Client: The target is an MPN domain-containing protein from an unclassified Novosphingobium.

Target sequence: MLAASDRQILEACGHLNEVGSMIVGARALVLASLQEAVTRTKVDPDDANFTNYLSLKLGGRPHEELHAIFVDHAGGFIAEELISIGGTGRVDAKVSVIIRRSIELAASGFYLVHNHPSKCPNPSPDDVRATRQISSVARALEIDLIDHFVIAGRRVVSMRGLDLL

Starting binder: MSYEEASRRLDRLTREVRRKGIMTPEEAQLLFNLISTMITAIGRAEGESDETIERLIRILADPVF

Modelled complex:
Amino acid sequence: MLAASDRQILEACGHLNEVGSMIVGARALVLASLQEAVTRTKVDPDDANFTNYLSLKLGGRPHEELHAIFVDHAGGFIAEELISIGGTGRVDAKVSVIIRRSIELAASGFYLVHNHPSKCPNPSPDDVRATRQISSVARALEIDLIDHFVIAGRRVVSMRGLDLL
Amino acid sequence: MSYEEASRRLDRLTREVRRKGIMTPEEAQLLFNLISTMITAIGRAEGESDETIERLIRILADPVF
Repeated sequence: MLAASDRQILEACGHLNEVGSMIVGARALVLASLQEAVTRTKVDPDDANFTNYLSLKLGGRPHEELHAIFVDHAGGFIAEELISIGGTGRVDAKVSVIIRRSIELAASGFYLVHNHPSKCPNPSPDDVRATRQISSVARALEIDLIDHFVIAGRRVVSMRGLDLL
Repeated sequence: MSYEEASRRLDRLTREVRRKGIMTPEEAQLLFNLISTMITAIGRAEGESDETIERLIRILADPVF
């Protein structure tokens, strides 16, 4: 099944199906390369490859998606998983999924990442409150929420960098 | 550069990037140039306006789409 952003590209190319396929294929190649660069050793949020990866993967998505990137005690990449779509839903349900997966993966910490289709990267008050709740529960179980990034187009904003966590 | 030459070079580039896993900045620029050449050729063969061809190339370049 094609990802939502792939469908948008194909629709934008209209009857030029070969053009649409080439653009989708090129983006997939670039994304795979960035993913390899991000996951090869240690997750480094200061690396341009990391912000480029997040922007390419999530910056154009039509719906808000929340993802978690789980890491080990040395910061090594373990997994990236979709937590929710739509920007709604109970924080308790998100916390439960994140904690369960952290334990199953033997993760010591995680990053949160979500996109704003509106193109504004500023975290909302609700985003901040939910993130702080997740962090509080995770910390009680000695699992570290390292940062939460908001992606809007090419822009990537760190909640910790804004002193919101 | 012809469409056919661009296509052959794209195949080679794709194989090399897949083999090593990581694309260099030079390879990323080459990828963009090769696909832009191919889009332009297809668009012109299909009778598309220059404006439409430019829009398609912008989609290729822009991660926001």

Consultant: All structures and mutation effects here are computed predictions, not measurements.

Client: What do M23Y and M38I do to the binder?

Consultant: Computed binding goes down sharply. In the parent, loop residue M23 lies against the target's L29 and V30, with a backbone hydrogen bond to S33, while M38 in helix 2 meets the target's M22. The mutant has no reliable placement. A bulky ring or a branched side chain may fit poorly where flexible methionine sat, but either mutation could be responsible.

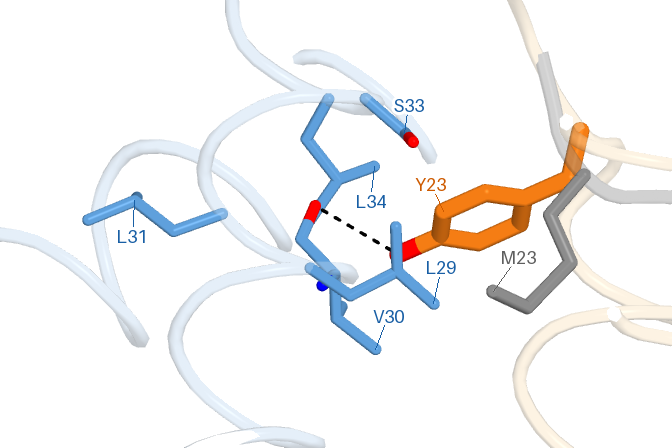
M23Y near the target's L29, V30 and S33, with the old side chain gray, the new one orange and target residues blue. In every panel, a dashed line is a polar contact in that particular model; the text goes by what most predictions agree on, which may be fewer bonds.

Client: And I42M with L56A?

Consultant: Predicted affinity is far lower, again without a dependable pose. The parent's I42, in helix 2, rests on the target's E18 and V19, and its L56, in helix 3, on C13 and V19. Reshaping one and shortening the other plausibly undermines the hydrophobic packing around V19.

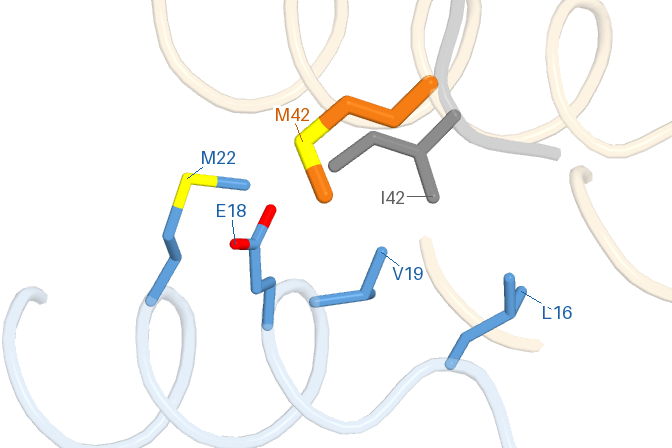
I42M with the target's L16, E18, V19 and M22.

Client: What about I59L and P63A?

Consultant: Computed binding goes up, making this mutant the parent. Both sit in helix 3. L59 keeps isoleucine's contacts with the target's I9 and I23, while position 63 moves from the target's L56 and R154 to R27. The binder's V64 also reaches the target's V30. Removing proline may let the helix end settle better, though leucine could contribute too.

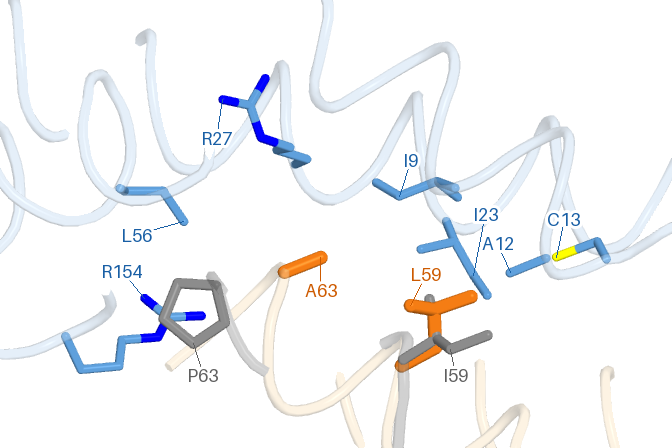
P63A and I59L, with the old binder laid onto the new pose, near the target's I9, I23, R27 and R154.

Client: L60V plus A61D?

Consultant: Predicted affinity is about the same, so the parent stays. Valine retains leucine's contact with the target's I23, suggesting that a smaller hydrophobe suffices. D61, like alanine, only grazes the target's R154, so its negative charge finds no steady partner.

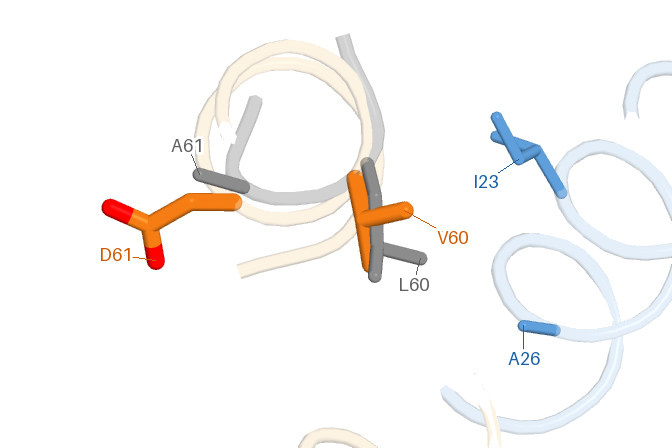
L60V and A61D beside the target's I23 and A26.

Client: How do M38Q and F65Q fare?

Consultant: Computed binding hardly moves, and neither is kept. Q38 lies against the target's M22 as methionine does. At the binder's tip, Q65 preserves the hydrogen bond to the target's R154, which uses the backbone and so needs no aromatic ring.

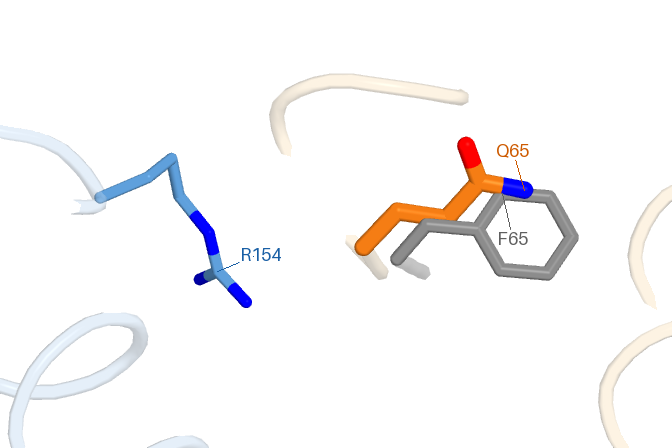
F65Q beside the target's R154.

Client: G21K together with L59Y?

Consultant: There is no real change in predicted affinity. In the loop, lysine rests on the target's E36, which glycine only brushes, but forms no salt bridge. Y59 trades the target's I9 and I23 for A4 and A12, so the ring seems to be accommodated by lying elsewhere. The parent stands.

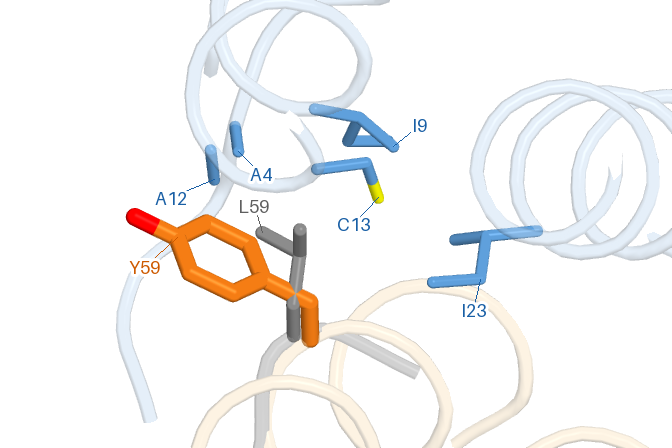
L59Y among the target's A4, I9, A12 and I23.

Client: Suppose we take L59E and A63V.

Consultant: Computed binding holds level, leaving the parent in place. E59 gives up the target's I9 and I23 for A12, as might suit a charged group avoiding a greasy patch. V63 keeps the target's R27 and adds I23, possibly compensating.

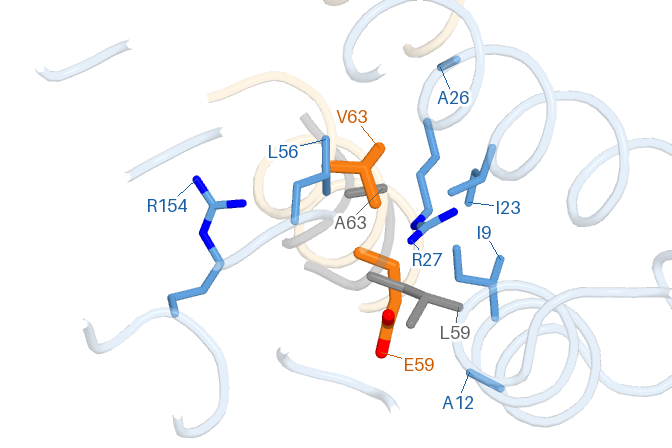
A63V and L59E with the target's I9, A12, I23 and R27.

Client: What happens with V17D and D62S?

Consultant: Predicted affinity stays much the same. In helix 1, D17 nearly loses valine's contact with the target's L29, and S62 drops aspartate's backbone hydrogen bond to the target's R154. Neither interaction appears essential, but the mutations are not carried forward.

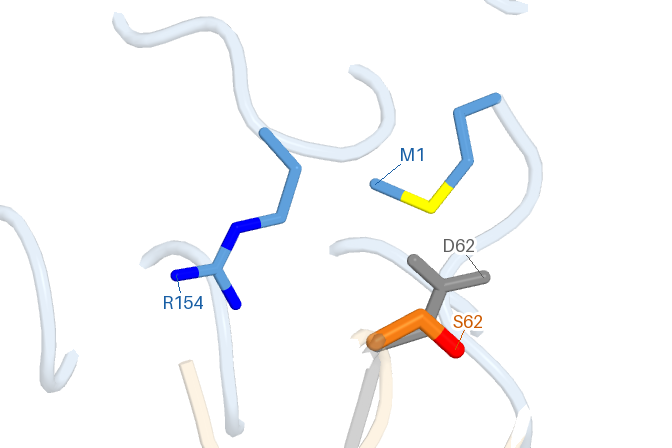
D62S near the target's M1 and R154.

Client: R8K and R58E?

Consultant: They leave computed binding essentially unchanged, and the parent too. These positions, in helices 1 and 3, have no consistent contact with the target before or after, which probably explains why even a charge reversal is tolerated.

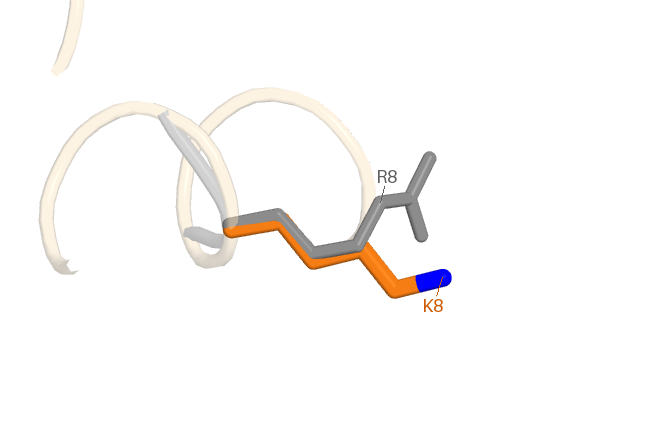
R8K, with no target residue close enough to be drawn.

Client: What comes of I22P with A63V?

Consultant: Predicted affinity is lower, so the mutant is set aside. The binder's I22 spans the target's E36, A37 and R40, whereas proline misses R40 and constrains the loop. V63 adds the target's I23 and A26 to R27, but the binder's L31, L56 and V64 lose contacts. Since A63V was tolerated alongside L59E, proline is the likelier cause, though it is not isolated.

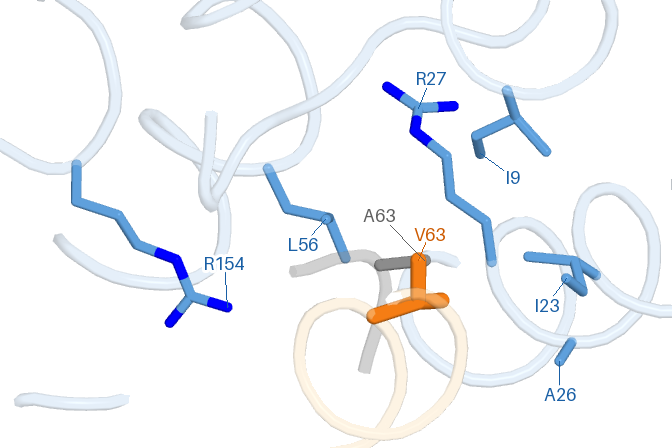
A63V with the target's I23, A26 and R27.

Client: L59M and D62N?

Consultant: Computed binding is comparable to the parent's, and neither is adopted. Flexible, hydrophobic M59 keeps the target's I9 and I23 and adds A12. N62 retains the backbone hydrogen bond to the target's R154, suggesting again that a negative charge is optional here.

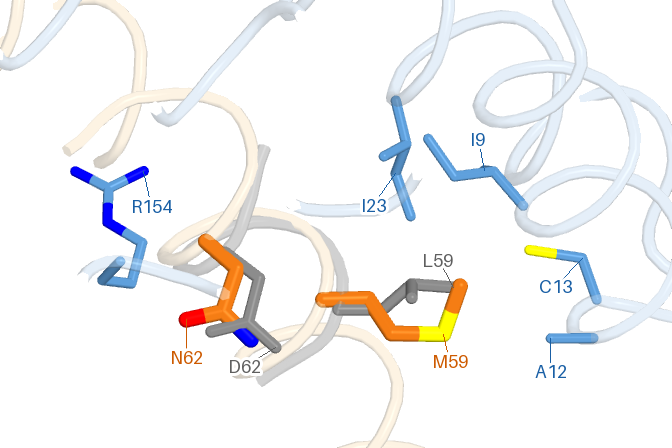
L59M and D62N near the target's I9, A12, I23 and R154.

Client: How about E48R and A63S?

Consultant: Little changes in predicted affinity, so the parent remains. In the loop after helix 2, R48 loses glutamate's hydrogen bond to the target's H15 but still lies against L16, presumably through its long carbon chain. Serine, close to alanine in size, stays on the target's R27.

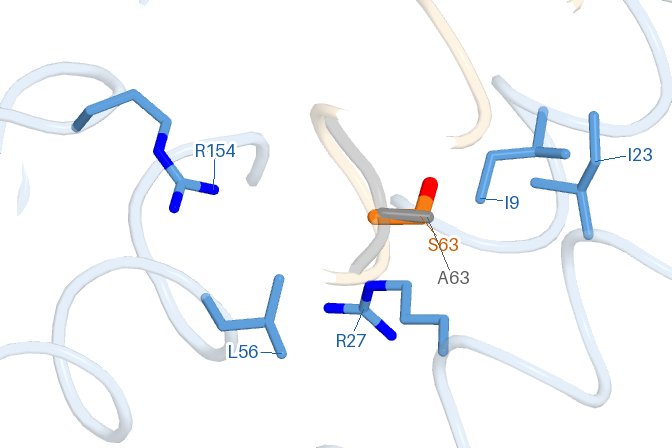
A63S near the target's I23 and R27.

Client: And M23L paired with L59Y?

Consultant: Computed binding goes down, and both are dropped. L23 keeps the target's V30 and the backbone bond to S33 but loses L29, and the binder's K20 loses its backbone bond to the target's R40. Y59 again shifts to the target's A4 and A12. That shift was tolerated with G21K, which points tentatively to position 23, where methionine's unbranched reach may matter.

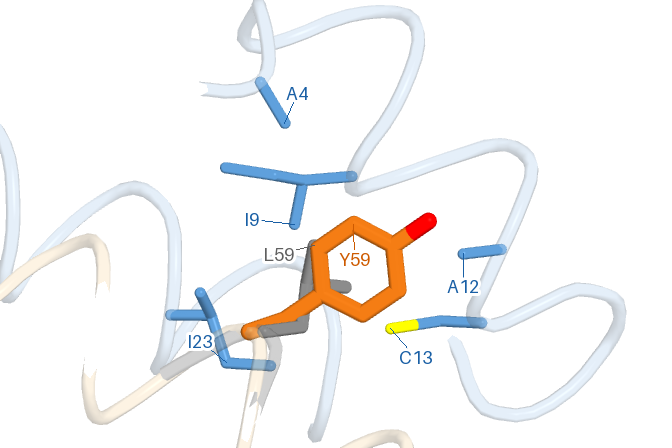
L59Y alongside the target's A4, I9, A12 and I23.

Client: What do A28L and I35V give?

Consultant: Predicted affinity is higher, and this mutant becomes the parent. Both lie in helix 2. A28 has no steady target contact, but leucine reaches the target's V30. V35 largely withdraws from the target's M22, which the binder's I42 now meets. Covering hydrophobic V30 is a plausible gain, though repacking around M22 may share the credit.

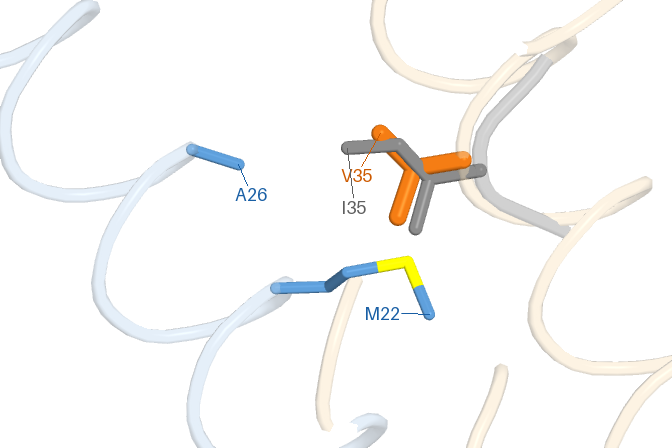
I35V beside the target's M22 and A26.

Client: A63V with V64I?

Consultant: Computed binding goes down steeply, so the parent is retained. V63 keeps the target's R27 and adds I9, while I64 covers the target's A26 and V30 just as valine does. The binder's I42 loses the target's M22, and its L59 loses A12. These modest shifts do not explain so large a drop. Perhaps bulkier neighbours that both branch near the backbone strain the helix end.

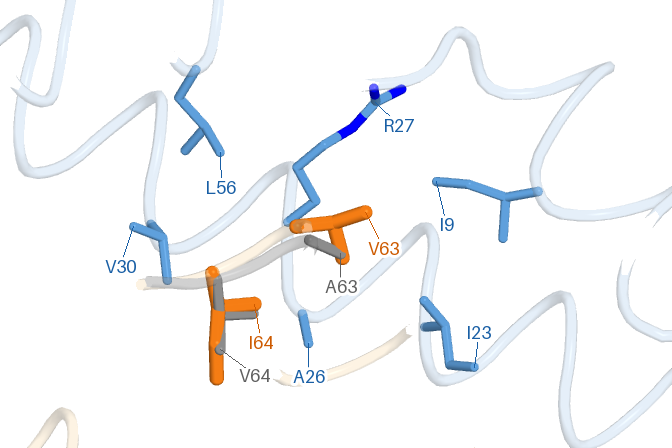
A63V and V64I with the target's I9, A26, R27 and V30.

Client: A63K with V64M?

Consultant: Predicted affinity is roughly equal to the parent's, and neither is kept. K63 adds the target's I9 and I23 to R27, and M64 stays on the target's A26 and V30. These long, unbranched side chains are accommodated, so size alone is unlikely to be the limit here.

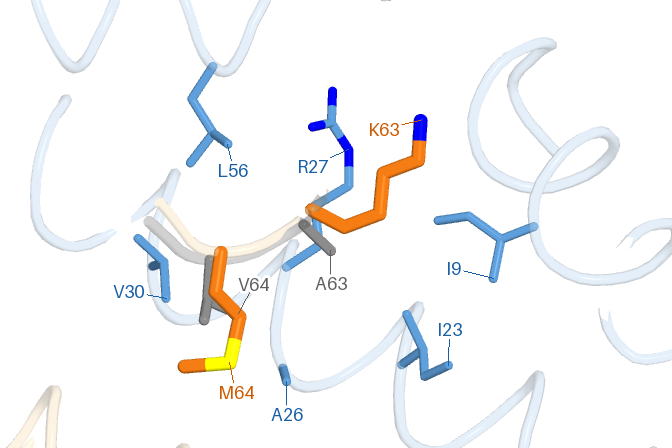
A63K and V64M with the target's I9, I23, R27 and V30.

Client: Which design is best overall?

Consultant: The one carrying A28L, I35V, I59L and P63A. Its predicted affinity is far higher than the starting binder's, and its modelled interface is confident.

Final binder: MSYEEASRRLDRLTREVRRKGIMTPEELQLLFNLVSTMITAIGRAEGESDETIERLIRLLADAVF

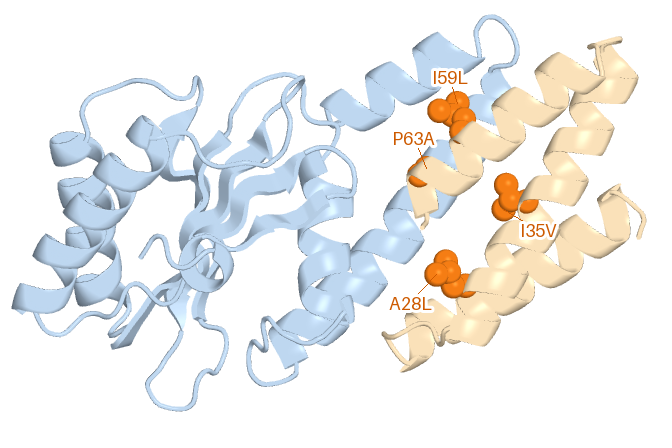
The whole final complex, with the target pale blue, the binder pale orange and side chains that differ from the start as orange spheres.

Client: What does this target want from a binder?

Consultant: The predictions favor hydrophobic cover along the target's helix from V19 to V30. The binder's I39, I42 and L56 surround the target's V19, its L59 and L60 meet I23, and its L28 and V64 meet V30. In the binder's loop, they favor isoleucine at 22, against the target's E36, A37 and R40, and methionine at 23, against L29 and V30. Alanine suits binder position 63, with serine or lysine tolerated.

Binder positions 59 and 62 accept varied chemistry, and the hydrogen bond from 48 appears dispensable. The predictions argue against proline at 22, leucine or tyrosine at 23, I42M with L56A, and valine at 63 beside isoleucine at 64. All these mutations came in pairs, so their individual effects remain inferences.